# What a Helical, Arginine-Rich Site Asks of a Minibinder

The target is an Arm DNA-binding domain-containing protein from Odoribacter splanchnicus; the sequence shown may be one domain of it.

Target sequence: MATVKTVLVKGRSNRSGKFPLVVQVLHKRRKKVVYTGFSIPDTLFDPVKGRVIDGGENTPESIRRINHRCESISRVLLKCISMIEKKSREYEIEDVFRTYGVLTHEAGFYFYFSRKIRELRESGH

Starting binder, an 85-residue minibinder: SDFLDELFKAKNADTALKVLERFLEKAQKIKDPEDFFTNIKEKKEIMKMIEFILSKFRSQLPPEQIKFLKFFYKDLKYRYNLLKN

Predicted starting complex, target first:
Amino acid sequence: MATVKTVLVKGRSNRSGKFPLVVQVLHKRRKKVVYTGFSIPDTLFDPVKGRVIDGGENTPESIRRINHRCESISRVLLKCISMIEKKSREYEIEDVFRTYGVLTHEAGFYFYFSRKIRELRESGH
Amino acid sequence: SDFLDELFKAKNADTALKVLERFLEKAQKIKDPEDFFTNIKEKKEIMKMIEFILSKFRSQLPPEQIKFLKFFYKDLKYRYNLLKN
Repeated sequence: MATVKTVLVKGRSNRSGKFPLVVQVLHKRRKKVVYTGFSIPDTLFDPVKGRVIDGGENTPESIRRINHRCESISRVLLKCISMIEKKSREYEIEDVFRTYGVLTHEAGFYFYFSRKIRELRESGH
Repeated sequence: SDFLDELFKAKNADTALKVLERFLEKAQKIKDPEDFFTNIKEKKEIMKMIEFILSKFRSQLPPEQIKFLKFFYKDLKYRYNLLKN
């Protein structure tokens, strides 16, 4: 069963002492991550709750935005896992991330088809 | 919906495809990925629009447009089934 957790990537700190904030999927002793685009000092991250806490240079509003981003990514990943597990008893972590990519690229999907419909319509047939 | 009502009033394939295009442009706006019910309903509506266009206006559609609409419908059905199930 795949699991989802918000963590800091602590292998190597960046130059400002901040660590990338990611949402990690663990399945069959393999892990893959989704980067949130935020980096946080270790002292501002609660690893038990998987949340960024108030402090440092961040405003309460910024902290809420960061935590919302993490939670949104987590919920979509959990939905992907649920959808896969309903269809199959065996899957790989790549299946989770393939499904995540399909669901999160929908704006680009509709953009492509909208443009293609316009092109075919305007070609004069 | 308002788009389906507008589509049902279309007099030719070009007008119908414009309605579909406008719906897709609305649909491509950034949404909460967690809103599965809205996303499911949206895909179902697009599929209905394609079905209607292919049913009512097939003789006005060049083969390449028919082929594209069928391809789009197939991809939509795959994505719809991912969300529904």

The site lies on target helices, with contact residues running from S72 to K87 and from R98 to R121. It mixes greasy and aromatic side chains (V76, M83, V102, L103, F109, Y110, F113, I117) with many basic ones (R75, K79, R98, R118, R121). E106 is its only acidic residue. The binder meets it with helices 2, 3 and 4 and the loop between helices 2 and 3.

Every structure and every verdict on binding below comes from computation; nothing here has been measured in a laboratory. Each round makes one substitution in the baseline, the best design so far, and compares the two.

## Round 1: F36I

The predicted interface of F36I against the target is likely equal to that of the baseline, which stays as it is. Binder residue 36 sits on helix 3, where F36 rests against the target's K79 and L103. I36 touches the same two residues. Isoleucine is smaller and not aromatic but still hydrophobic, which probably explains why little changes.

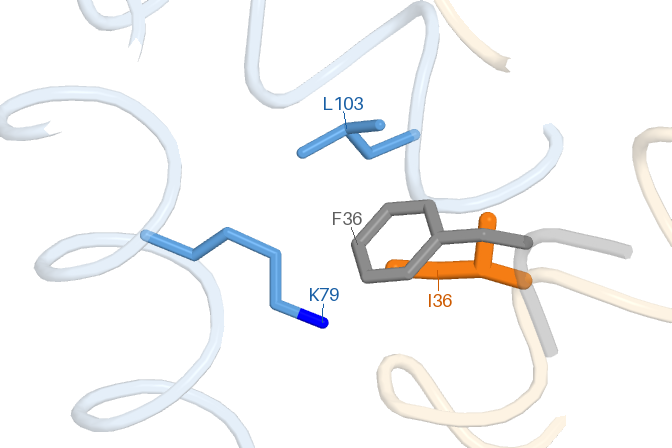
Close-up of F36I with target residues K79 and L103; the old side chain is gray, the new one orange and the target's residues blue. Here and below, any dashes link polar atoms that lie close in one sampled model; the text goes by what most predictions agree on, which may be fewer bonds.

## Round 2: P33L

If we introduce P33L, what we will see is looser binding, according to the prediction, so the baseline keeps P33. This residue is in the loop before helix 3, where the proline sits against the target's V76. The model cannot place L33 reliably, so that contact can no longer be counted on. A likely reason is that leucine is more flexible than proline and does not settle into one position here.

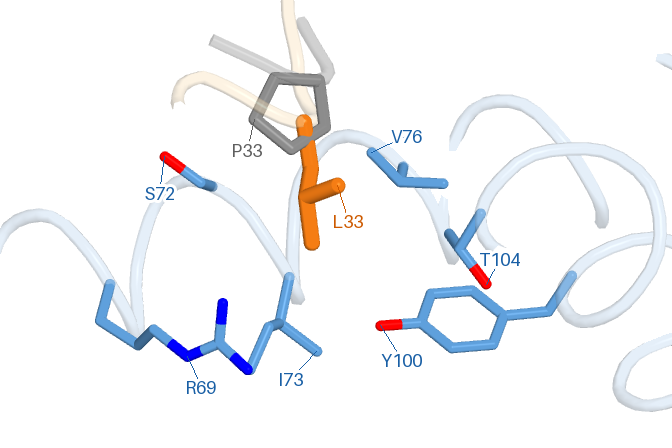
Close-up of P33L with target residues R69, S72, I73, V76, Y100 and T104.

## Round 3: K43F

In the K43F variant, recognition of the target is predicted to be about equal to that of the baseline, which is kept. K43, on helix 3, forms a salt bridge with the target's E106 and a hydrogen bond with its Y110. F43 gives up both and lies against V102 and Y110 instead. The plausible reading is an even trade, with hydrophobic and aromatic contact making up for the lost charge pairing.

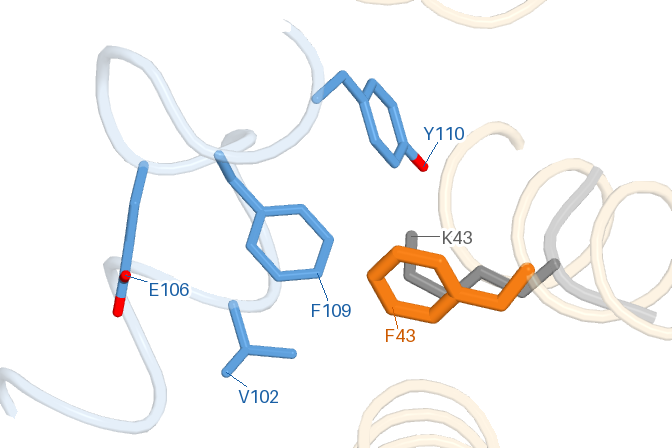
Close-up of K43F with target residues V102, E106, F109 and Y110.

## Round 4: L76W

The predicted interface of L76W against the target is likely worse than that of the baseline, so L76 stays. On helix 4, L76 nestles against the target's F109. The model gives W76 no dependable position, and the contact with F109 goes with it. Tryptophan is much bulkier than leucine, and the space here may simply be too small for it.

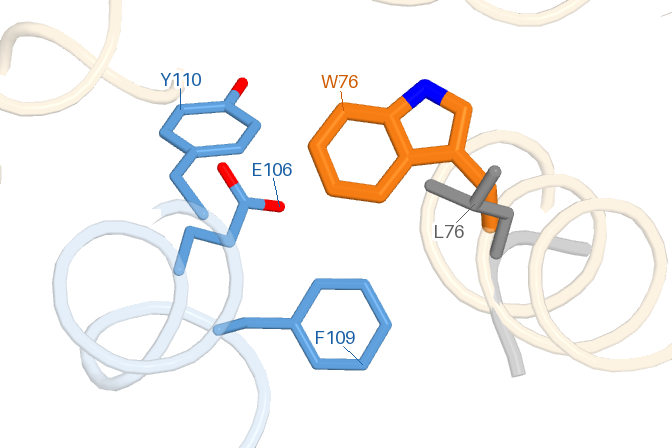
Close-up of L76W with target residues E106, F109 and Y110.

## Round 5: D75E

If we introduce D75E, what we will see is tighter binding, by the model's estimate, and the substitution is carried forward. D75, on helix 4, touches the target's F109. E75 keeps that contact and adds F113. The charge is unchanged and the side chain is one carbon longer, so extra reach is the likely benefit.

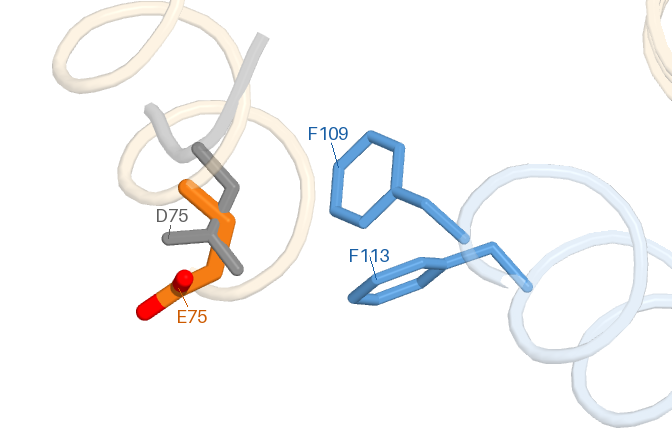
Close-up of D75E with target residues F109 and F113.

## Round 6: L82V

In the L82V variant, which is built on the baseline with E75, recognition of the target is predicted to be improved, and V82 joins the baseline. L82, near the end of helix 4, contacts the target's T99 and V102. V82 keeps both and also touches R98. A backbone hydrogen bond from residue 82 to the target's K87 is lost, while K84 gains one to the same lysine. The smaller side chain may let this end of the helix sit better against the target, though the contacts only hint at this.

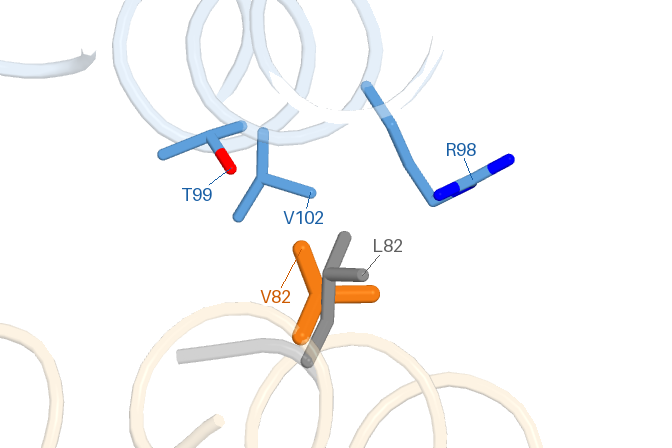
Close-up of L82V with target residues R98, T99 and V102, the old binder laid onto the new pose.

## Round 7: L24D

The predicted interface of L24D against the target is likely far worse than that of the baseline, so L24 is retained. In the middle of helix 2, L24 sits among the target's Y110, F113 and S114. D24 still touches Y110 and S114, and its side chain hydrogen-bonds to the backbone of S114, but contact with F113 is gone. The new hydrogen bond evidently does not compensate in the model, probably because a charged group is poorly suited to a spot lined with aromatic rings.

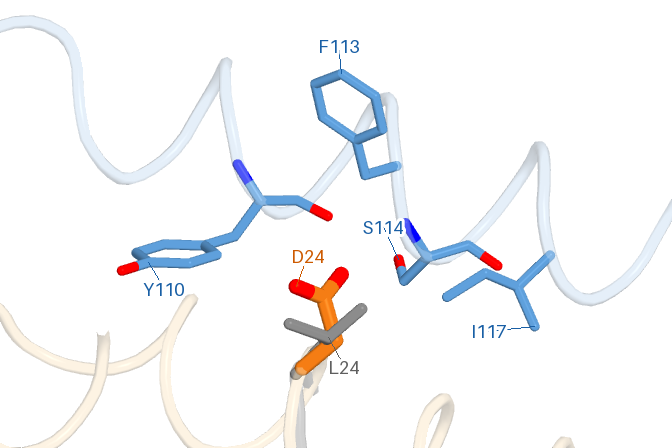
Close-up of L24D with target residues Y110, F113, S114 and I117.

## Round 8: F36L

If we introduce F36L, what we will see is looser binding, or so the model expects, and F36 remains. In the current baseline, F36 reaches five target residues: K79, C80, M83, T99 and L103. L36 holds on to M83 alone. Leucine probably fills too little of this pocket. Isoleucine came out about even here in Round 1, but it was tried on an earlier baseline and kept the contacts that F36 had then.

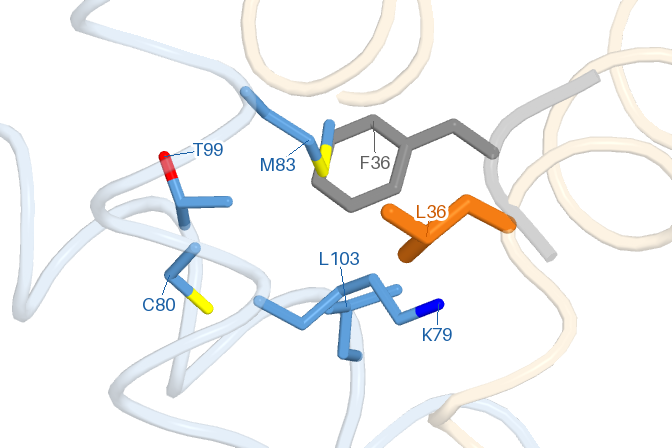
Close-up of F36L with target residues K79, C80, M83, T99 and L103.

## Round 9: E34W

In the E34W variant, recognition of the target is predicted to be far poorer than in the baseline, which keeps E34. This loop residue forms a salt bridge with the target's R75 and lies against V76. W34 loses both and turns to R69 and I73. Nearby, P33 loses L103, F36 loses T99 and V82 loses R98. Removing a negative charge that pairs with an arginine is a likely part of the cost, and the large ring may also disturb its neighbors.

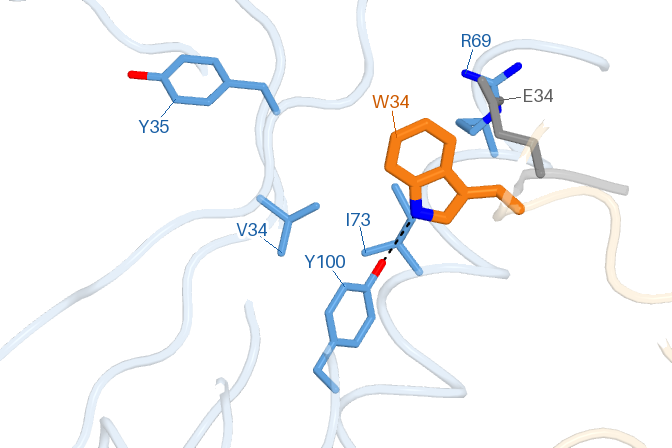
Close-up of E34W with target residues V34, Y35, R69, I73 and Y100, the old binder laid onto the new pose.

## Round 10: F68L

The predicted interface of F68L against the target is likely far worse than that of the baseline, so F68 stays. On helix 4, F68 touches the target's F113, K116, I117 and L120. L68 keeps the last three but loses F113, and the neighboring Q65 loses its side-chain hydrogen bond to the backbone of L120. The smaller, non-aromatic side chain probably leaves a gap beside F113.

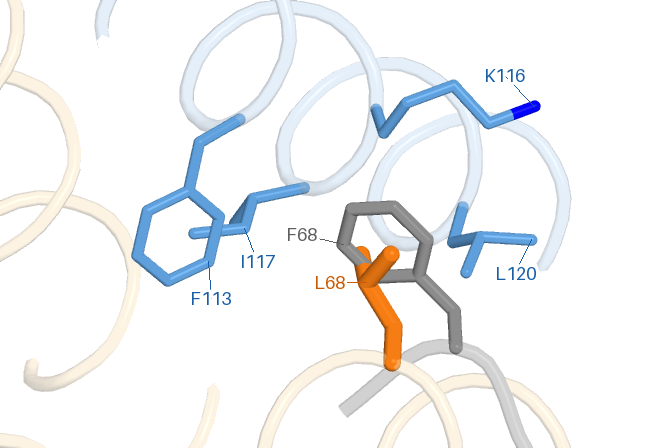
Close-up of F68L with target residues F113, K116, I117 and L120.

## Round 11: K31A

If we introduce K31A, what we will see is tighter binding, as the model has it, and A31 is carried forward with E75 and V82. K31, in the loop after helix 2, touches the target's E106, A107 and Y110, whereas A31 touches only A107. Its own contacts therefore do not explain the gain. Its neighbors offer a hint: P33 now reaches T104, the backbone of E34 hydrogen-bonds to K79, and N39 touches E106. Perhaps the small side chain lets the loop sit closer.

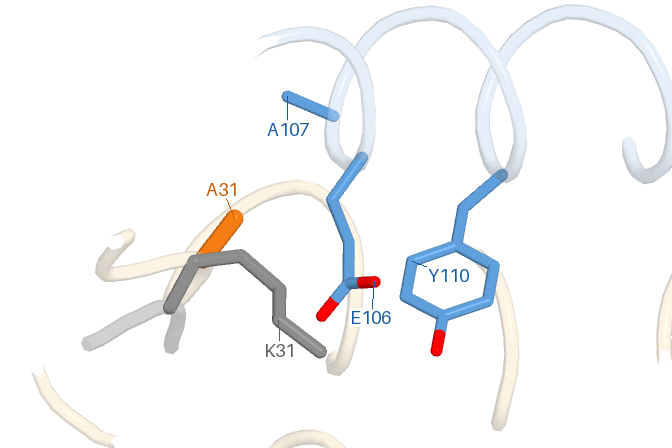
Close-up of K31A with target residues E106, A107 and Y110.

## Round 12: E64D

In the E64D variant, recognition of the target is predicted to be about equal to that of the baseline, which is unchanged. E64, on helix 4, makes no lasting contact with the target, and D64 only grazes L120. The two side chains carry the same charge and differ by one carbon, so a small effect at the edge of the interface is unsurprising.

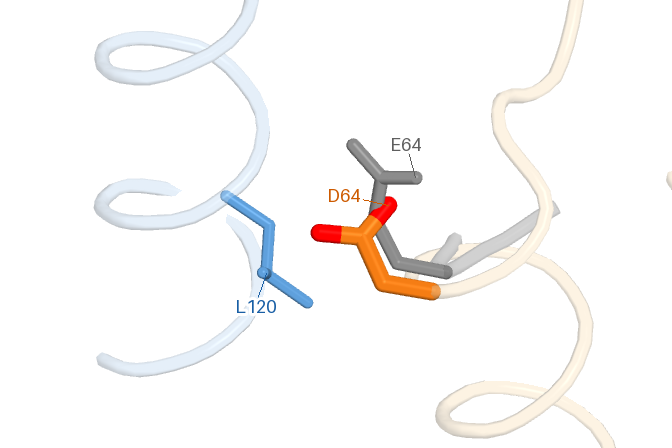
Close-up of E64D with target residue L120.

## Round 13: Q28S

The predicted interface of Q28S against the target is likely about equal to that of the baseline, and Q28 stays. On helix 2, Q28 touches the target's A107 and F111. S28 touches both as well as Y110, and its side chain hydrogen-bonds to the backbone of A107. Both residues are polar and uncharged, which may be why either is tolerated.

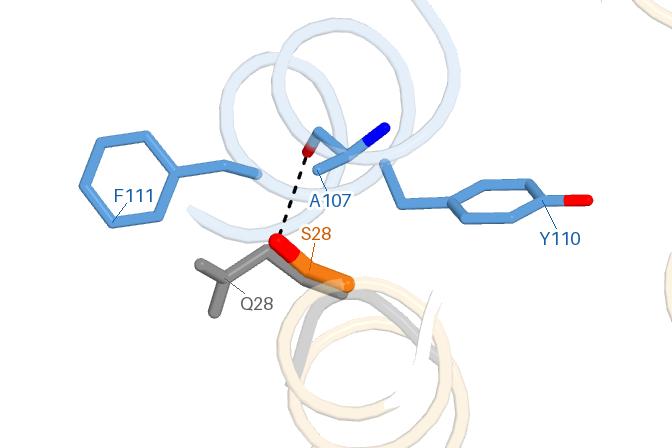
Close-up of Q28S with target residues A107, Y110 and F111.

## Round 14: Q65M

If we introduce Q65M, what we will see is steady binding, in the model's view, so the baseline keeps Q65. On helix 4, the side chain of Q65 hydrogen-bonds to the backbone of the target's L120. M65 cannot make that bond, but it contacts I117, L120 and R121. Added hydrophobic contact seems to offset the lost polar one.

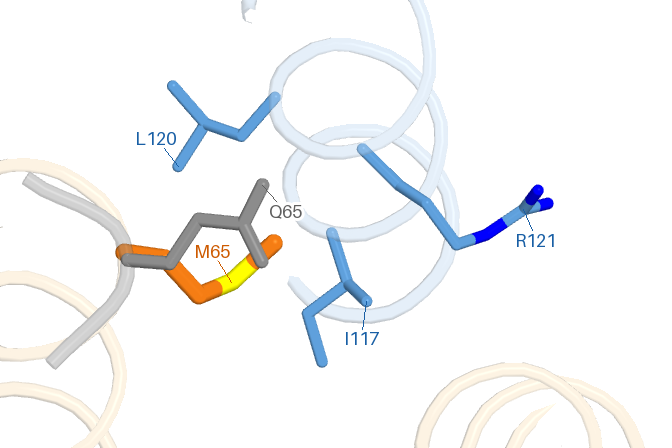
Close-up of Q65M with target residues I117, L120 and R121.

## Round 15: K84E

In the K84E variant, recognition of the target is predicted to be about equal to that of the baseline, and K84 is retained. Near the end of helix 4, residue 84 meets the target's K87 through a backbone hydrogen bond, which survives the substitution. Since the side chain is not what makes this contact, reversing its charge probably matters little.

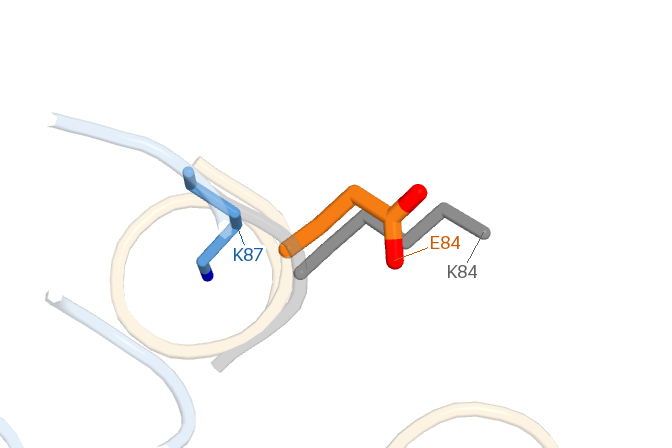
Close-up of K84E with target residue K87.

## Round 16: I46L

The predicted interface of I46L against the target is likely about equal to that of the baseline, which keeps I46. On helix 3, I46 rests against the target's Y110, and L46 does the same. The two side chains are similar in size and equally hydrophobic, so the match is easy to understand.

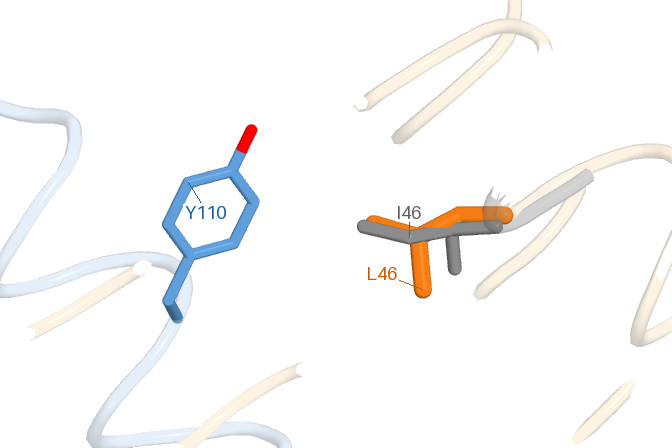
Close-up of I46L with target residue Y110.

## The best design

The best design is the starting binder with D75E + L82V + K31A, and it is predicted to bind far better than the start.

Final binder: SDFLDELFKAKNADTALKVLERFLEKAQKIADPEDFFTNIKEKKEIMKMIEFILSKFRSQLPPEQIKFLKFFYKELKYRYNVLKN

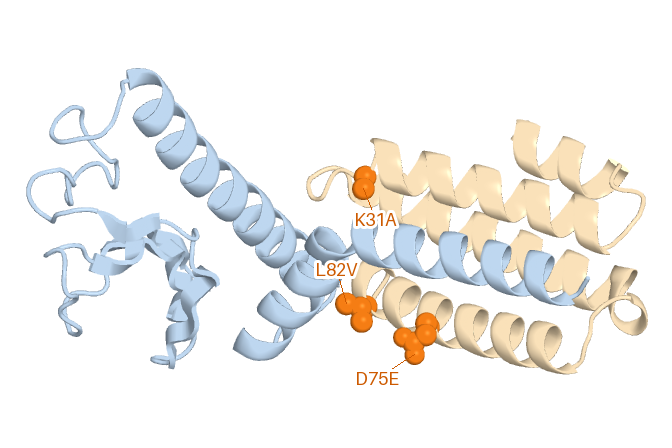
The whole final complex, with the target in pale blue, the binder in pale orange and the side chains that differ from the start as orange spheres.

## What this target wants from a binder

The predictions favor a hydrophobic core facing the target's aromatic residues. L24 and F68 both meet F113, and replacing either is predicted to be very costly: aspartate at 24 brings in charge, and leucine at 68 is too small to keep that contact. At 76, leucine is favored over tryptophan. At 36, phenylalanine is the safest choice, since leucine looks worse and isoleucine was about even only on an earlier baseline.

Around this core, the target's arginines call for acidic partners. E34 pairs with R75, and tryptophan in its place is predicted to do great harm. E21 and E25 pair with R118 and R121 in the final model, but neither was varied, so their importance is inferred from contacts alone.

Size matters at the remaining sensitive positions. The predictions favor glutamate over aspartate at 75, valine over leucine at 82, alanine over lysine at 31 and proline over leucine at 33. The reason is least certain at 31, where the gain comes despite fewer direct contacts.

Other positions look forgiving toward the single replacement tried at each. Position 43 accepts lysine or phenylalanine, 65 glutamine or methionine, 28 glutamine or serine, and 46 isoleucine or leucine, while 64 and 84 change little. What the predictions advise against is a charge in the aromatic core, a bulky tryptophan at 34 or 76, and the loss of an acid that pairs with an arginine.